# A nanobody against a Lactobacillus mucin binding domain

The surface our nanobody covers is a face of β-strands, where small hydrophobic and polar side chains lie between charged loops. It belongs to a mucin binding domain-containing protein from Lactobacillus.

Here is the target: MSLFSRKKKVVINYVDLDEDKKIITSTGEIIGKAGKAVDYSSADELKKLADQGYKLSYNEYDPTGSAPAFSNESLYTYTISLKHDTEELDHADANLGITKKRS

And our starting nanobody: QLQLVESGGGLVQAGGSMRLSCAASGSISGYNMGWHRQAPGKQRELVAAIQFDVTIYDDSVKGRFTISRDNTKNTVYLQMNSLKVEDTAVYYCARKDIGGDAYWYYWGQGTQVTVSS

Backbone model:
């Protein structure tokens, strides 16, 4: 029984601000020790989401590209928020191209 | 405005069980829902969180507490088993929301849990 060996836990959640803050995806638990860097980078997921038409709005987790360390908090959830252009997420451009350009 | 109302707290003997409920005035589906607690003289701390099918627990409660939800009732639960005196705290239900440049919480008013030895 040692309280000094307790693991710290984080979860990183990606939310869609344009869908009433609905979660797009989540990492689940990432476990480590206070003072150690969290072993996760948002870069790959953000690239995938950008390819889907999402735009980064707020990155609580690694805004400068460097992962934070696990803090003394035993449990913490990080949020990365995104917006989307409905036209970019909607593949109906081919169907709507007939009416797009009216001036 | 989202409102969260906790219930189910009270006095319980060590080793006992208690179930907390958090009724929301709006949808909880897909949101980051959590139970936090604040013991006397301590800062409020996250105890358990649930989002979709992912749950996360503080190590001090893992295996004893279970967070769950019923989206059709907009209700989050905390089942607390094998309670210890150190679990004594005010327990708060929370929803963590995010905006375009910030995050914030909606908080309930809290429910007192007192574990007697």
């Amino acid at each position: 029984m040692s309280l000094f060996s307790r693991k710290k836990k984080v979860v990183i959640n990606y939310v869609d601000l344009d869908e009433d803050k609905k979660i797009i995806t989540s990492t689940g638990e990432i476990i480590g020790k206070a003072g150690k860097a969290v072993d996760y980078s948002s870069a790959d997921e953000l690239k995938k989401l950008a390819d889907q038409g999402y735009k980064l709005s707020y990155n609580e987790y690694d805004p400068t590209g460097s992962a934070p360390a696990f803090s003394n908090e035993s449990l913490y959830t990080y949020t990365i928020s995104l917006k989307h252009d409905t036209e970019e997420l909607d593949h109906a451009d081919a169907n709507l191209g007939i009416t797009k350009k009216r001036s | 405005q989202l409102q969260l109302v906790e219930s189910g707290g009270g006095l319980v003997q060590a080793g006992g069980s208690m179930r907390l409920s958090c009724a929301a005035s709006g949808s909880i589906s897909g949101y980051n829902m959590g139970w936090h607690r604040q013991a006397p003289g301590k800062q409020r701390e996250l105890v358990a969180a649930i989002q979709f099918d992912v749950t996360i627990y503080d190590d001090s409660v893992k295996g004893r507490f279970t967070i769950s939800r019923d989206n059709t009732k907009n209700t989050v639960y905390l089942q607390m088993n094998s309670l210890k005196v150190e679990d004594t705290a005010v327990y708060y239900c929370a929803r963590k929301d995010i905006g375009g440049d910030a995050y914030w919480y909606y908080w309930g008013q809290g429910t007192q849990v007192t574990v007697s030895s």

Every structure and binding effect here is computed and, however plausible, unmeasured. Numbering runs sequentially along each chain, with no antibody scheme. Each variant edits the best binder so far, the incumbent.

## CDR2 and its neighbours

We begin with phenylalanine in place of Ala49, a CDR2 residue that grazes target Thr77. The predicted effect is negative. No reliable pose emerges, perhaps because the ring is hard to accommodate.

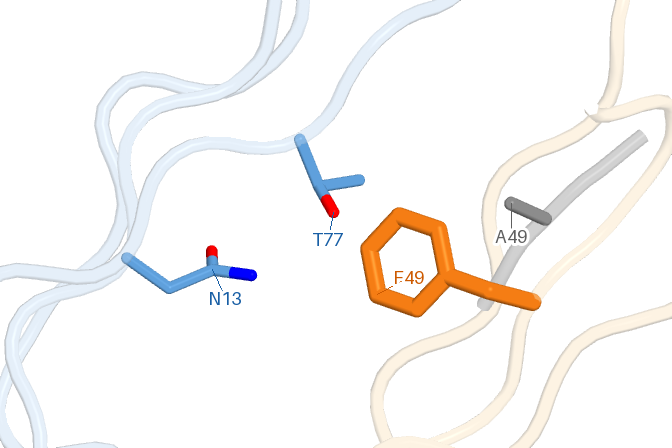
Phenylalanine (orange) in place of Ala49 (gray), with target Asn13 and Thr77 (blue). Throughout, dashed lines are the polar contacts of just the one model drawn; a bond that most other predictions lack is treated as absent in the text.

Now pair that edit with valine in place of Gly100, which brushes target Ser57 and Tyr58 from CDR3. This variant is more likely to bind, by the model, and becomes the incumbent. Phe49 rests on target Val11 and Thr77, although binder Gln51 and Asp58 lose hydrogen bonds. Valine apparently makes the ring workable, but its faint contacts don't explain how.

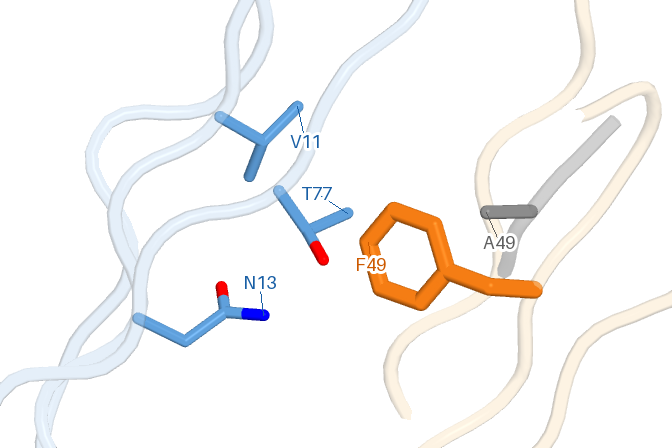
Phenylalanine in place of Ala49, with target Val11, Asn13 and Thr77.

Next comes serine in place of Phe52, which lies against target Asp20 and Lys22. The predicted effect is positive, and we keep it. Serine nestles against target Ile23 and hydrogen-bonds to its backbone, suggesting that a small polar group suits this spot.

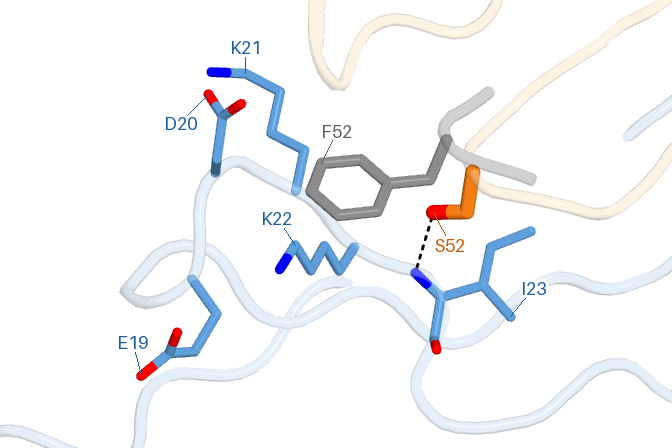
Serine in place of Phe52, with target Asp20, Lys22 and Ile23.

What about phenylalanine in place of Ser52, that Ile23 partner, with proline in place of Ala102, which skims target Tyr58? Binding becomes far less likely, by the model. The ring meets target Lys22 without the backbone bond, and proline finds no lasting partner. Binder Ile98 and Tyr103 lose contacts, so CDR3 may also be distorted.

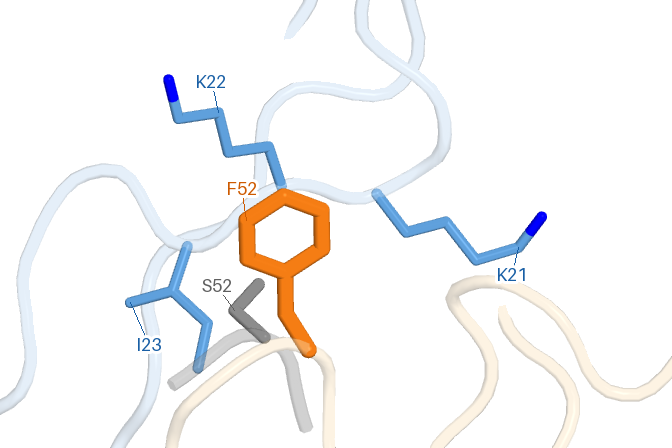
Phenylalanine in place of Ser52, with target Lys22 and Ile23.

Take proline in place of Phe49, which covers target Val11 and Thr77, and threonine in place of Ser52, bonded to target Ile23. The predicted effect is strongly negative, with no dependable pose. Proline may disrupt the binder's strand, though we cannot separate the edits.

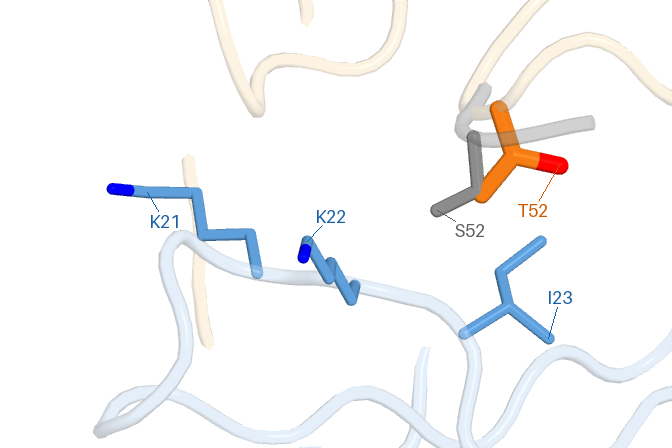
Threonine in place of Ser52, overlaid on the incumbent's pose by target Lys22 and Ile23.

## The strand face and the Asp20 loop

In CDR1 we try threonine in place of Asn32, which hydrogen-bonds to target Thr77. By the model, this variant is much less likely to bind. It has no convincing placement; the shorter, branched threonine may fail to make that bond.

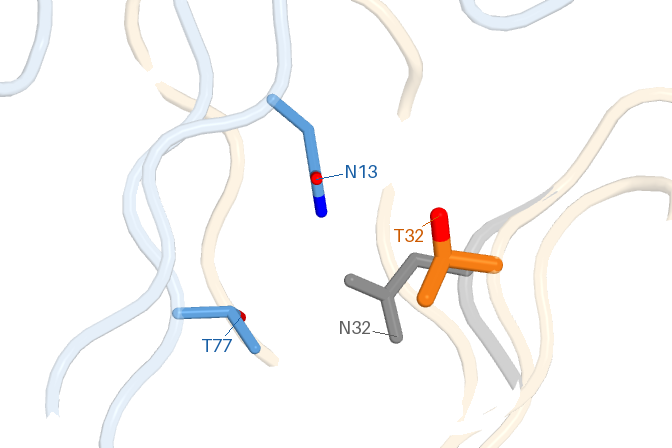
Threonine in place of Asn32, overlaid on the incumbent's pose by target Asn13 and Thr77.

Consider lysine in place of Phe49, the ring over target Val11 and Thr77. The predicted effect is sharply negative. The pose is unresolved, plausibly because burying a charge on this uncharged patch is costly.

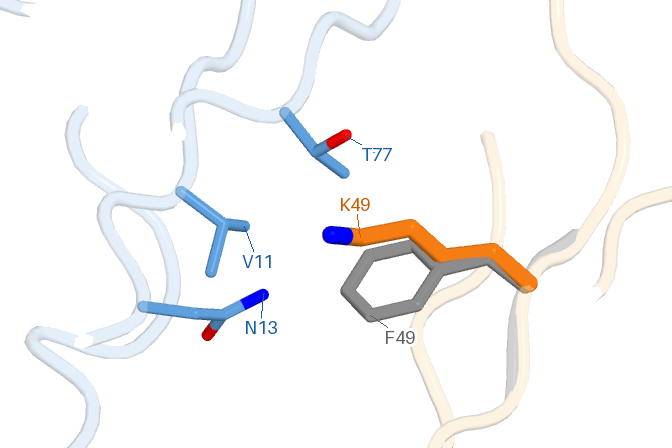
Lysine in place of Phe49, overlaid on the incumbent's pose by target Val11 and Thr77.

Back in CDR1, we put serine in place of Gly30, which scarcely reaches target Asp20 and Lys21. The model makes binding more likely, so this is our new incumbent. Serine hydrogen-bonds to the side chain and backbone of target Asp20 and leans on Lys22, probably securing that loop. Elsewhere, binder Gln51 and Ile98 gain hydrogen bonds while Tyr103 loses its own.

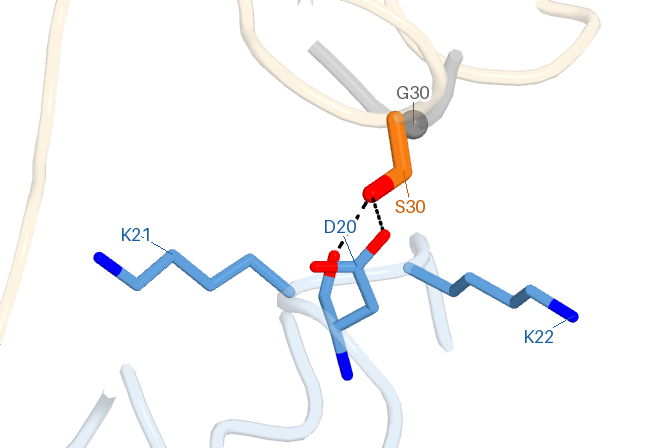
Serine in place of Gly30, with target Asp20, Lys21 and Lys22.

## Across CDR2 and CDR3

Here we combine proline in place of Tyr57, whose backbone hydrogen-bonds to target Lys9, with tryptophan in place of Tyr106, which has no consistent target contact. The predicted effect is large and negative, leaving no trustworthy pose. Proline could distort the bonding backbone, but either edit may be responsible.

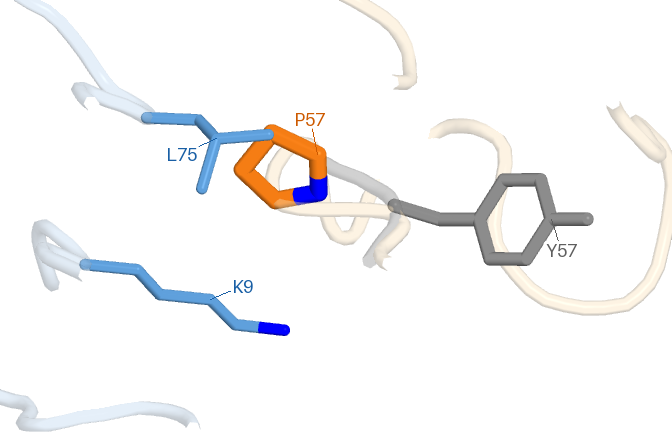
Proline in place of Tyr57, overlaid on the incumbent's pose by target Lys9 and Leu75.

Now we have leucine in place of Lys96 and proline in place of Val100. The lysine forms a salt bridge with target Glu60 and bonds to Thr77's backbone; the valine's backbone bonds to target Ser57. Modelled binding is far less likely. No pose holds, and both edits could remove polar links, since leucine lacks a charge and proline a backbone NH.

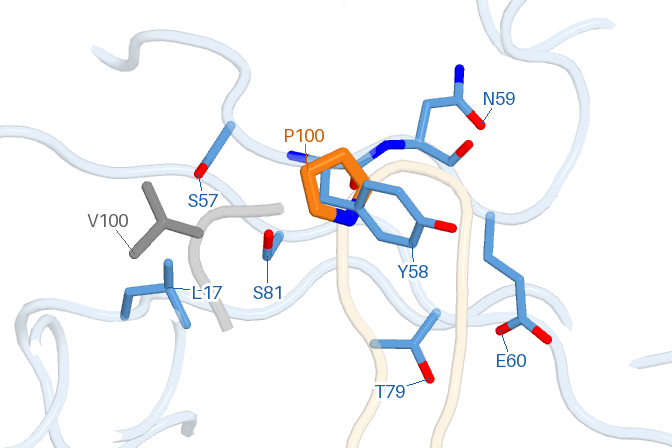
Proline in place of Val100, overlaid on the incumbent's pose by target Ser57, Tyr58 and Glu60.

Then comes methionine in place of Gln51, which touches target Ile23 and hydrogen-bonds to Asn13 and Lys21's backbone. The predicted effect is heavily negative. Methionine lies against target Asn13, Val15 and Ile23, but binder Ser29, Ser52 and Ile98 lose hydrogen bonds. The amide seems to support a polar network that packing cannot replace.

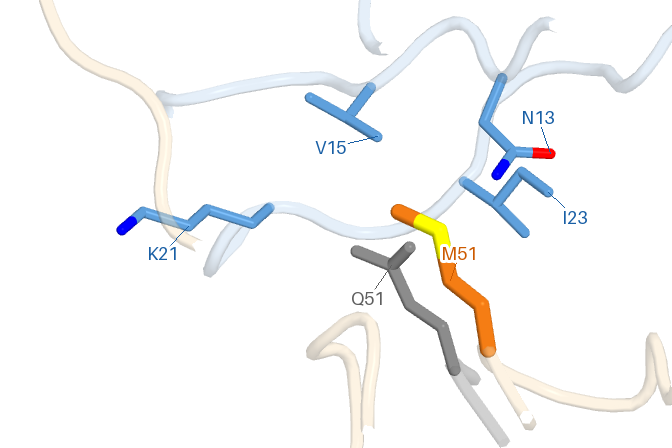
Methionine in place of Gln51, with target Asn13, Val15, Lys21 and Ile23.

Suppose we put valine in place of Lys96, the partner of target Glu60 and Thr77. This variant is far less likely to bind, by the model, and finds no settled pose. As with leucine, the missing charge is a likely cause.

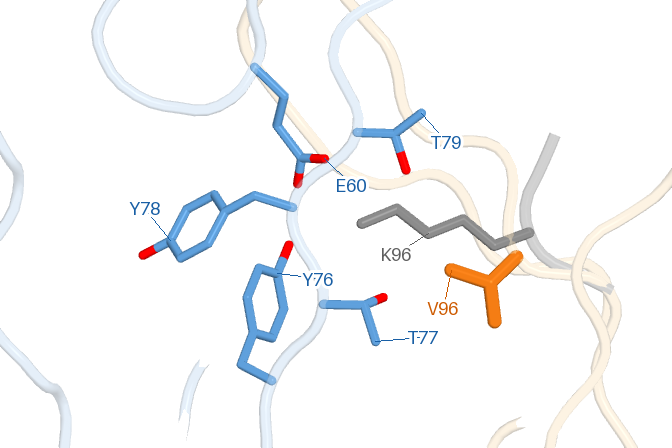
Valine in place of Lys96, overlaid on the incumbent's pose by target Glu60 and Thr77.

We move to tryptophan in place of Ile56, which sits among target Val11, Glu29 and Leu75. A strongly negative effect is predicted. The placement becomes uncertain, presumably because the ring is too bulky.

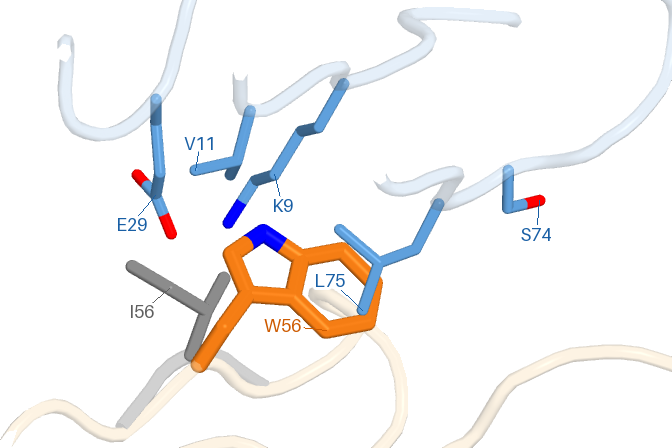
Tryptophan in place of Ile56, overlaid on the incumbent's pose by target Val11, Glu29 and Leu75.

Next is arginine in place of Tyr57, bonded to target Lys9, with tryptophan in place of Ile98. That isoleucine contacts target Tyr58, Thr79 and Ser81, and its backbone bonds to Lys21. The predicted effect is negative. The binder docks differently: arginine reaches target Tyr61, Ser66 and Pro68, while tryptophan has no stable partner. Together the edits seem to disfavor the original fit.

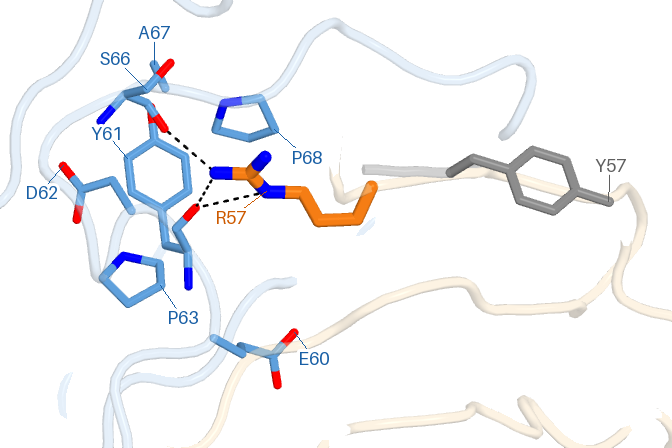
Arginine in place of Tyr57, by target Tyr61, Ser66 and Pro68, with the incumbent overlaid on the new pose.

What of leucine in place of Ile98, at that same patch around target Thr79? The model rates binding much less likely. Leucine keeps only Thr79, and binder Gly99 loses its bond to target Ser81. These side chains are isomers, so shape probably matters.

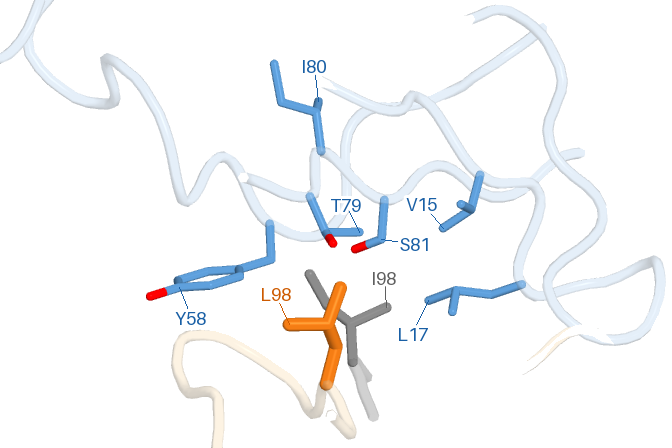
Leucine in place of Ile98, with target Tyr58, Thr79 and Ser81.

## The Asp20 loop and the Tyr58 edge

We turn to valine in place of Ser30, which bonds to target Asp20 and touches Lys22. Its predicted effect is very negative. Valine meets target Asp20 and Lys21, while binder Ser29, Gln51 and Tyr57 lose hydrogen bonds. Like glycine, it lacks the hydroxyl this site appears to favor.

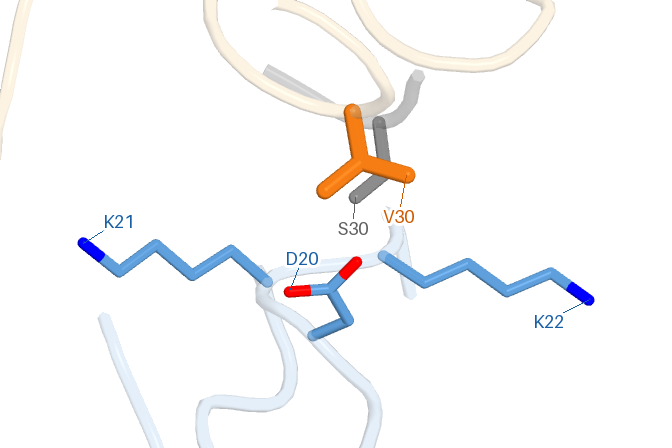
Valine in place of Ser30, with target Asp20, Lys21 and Lys22.

Now take tryptophan in place of both Ser52, bonded to target Ile23, and Asp101, which grazes target Tyr58 and Ile98. This variant is less likely to bind, by the model. Trp52 spreads over target Asp20 through Lys22 and bonds to their stretch of backbone, while Trp101 only brushes Tyr58. Hydrogen bonds lost by binder Ser29 and Gln51 may outweigh those gains.

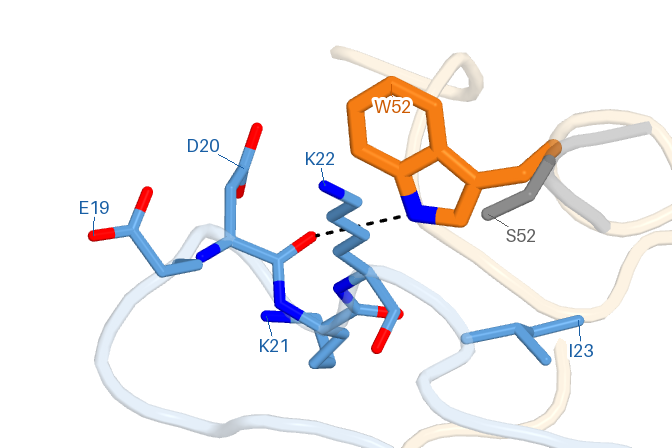
Tryptophan in place of Ser52, with target Asp20 through Ile23.

Consider leucine in place of Ala102, in light contact with target Tyr58 and Thr99. Here the predicted effect is negative. Leucine merely skims Tyr58, and binder Gln51 and Ile98 lose contacts, perhaps because the extra bulk shifts CDR3.

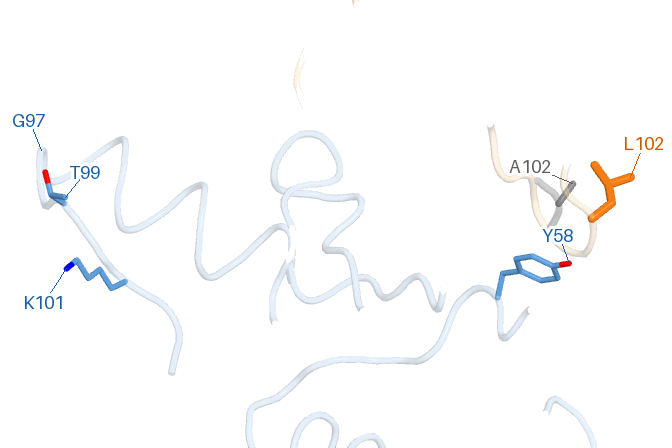
Leucine in place of Ala102, with target Tyr58, Thr99 and Lys101.

## The whole interface

Our best design carries Ser30, Phe49, Ser52 and Val100, and is far more likely to bind than the start, by the model.

Its sequence is: QLQLVESGGGLVQAGGSMRLSCAASGSISSYNMGWHRQAPGKQRELVAFIQSDVTIYDDSVKGRFTISRDNTKNTVYLQMNSLKVEDTAVYYCARKDIGVDAYWYYWGQGTQVTVSS

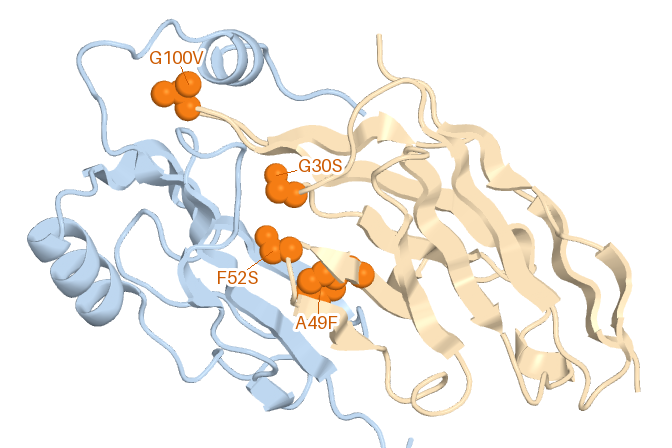
The final complex, target pale blue and binder pale orange, with changed side chains as orange spheres.

So what does this target want? On its strands, the predictions favor fitted hydrophobic side chains: binder Ile56, Ile98 and, when accompanied by Val100, Phe49. Along its Asp20 loop, they favor small hydroxyl groups at binder positions 30 and 52. They also favor keeping the binder's amides, Asn32 and Gln51, and the charge of Lys96 opposite target Glu60.

They disfavor trading those polar anchors for hydrophobic groups, putting lysine at 49, or adding bulk at 52, 56 or 102. Proline also looks risky, though it appears only alongside other edits.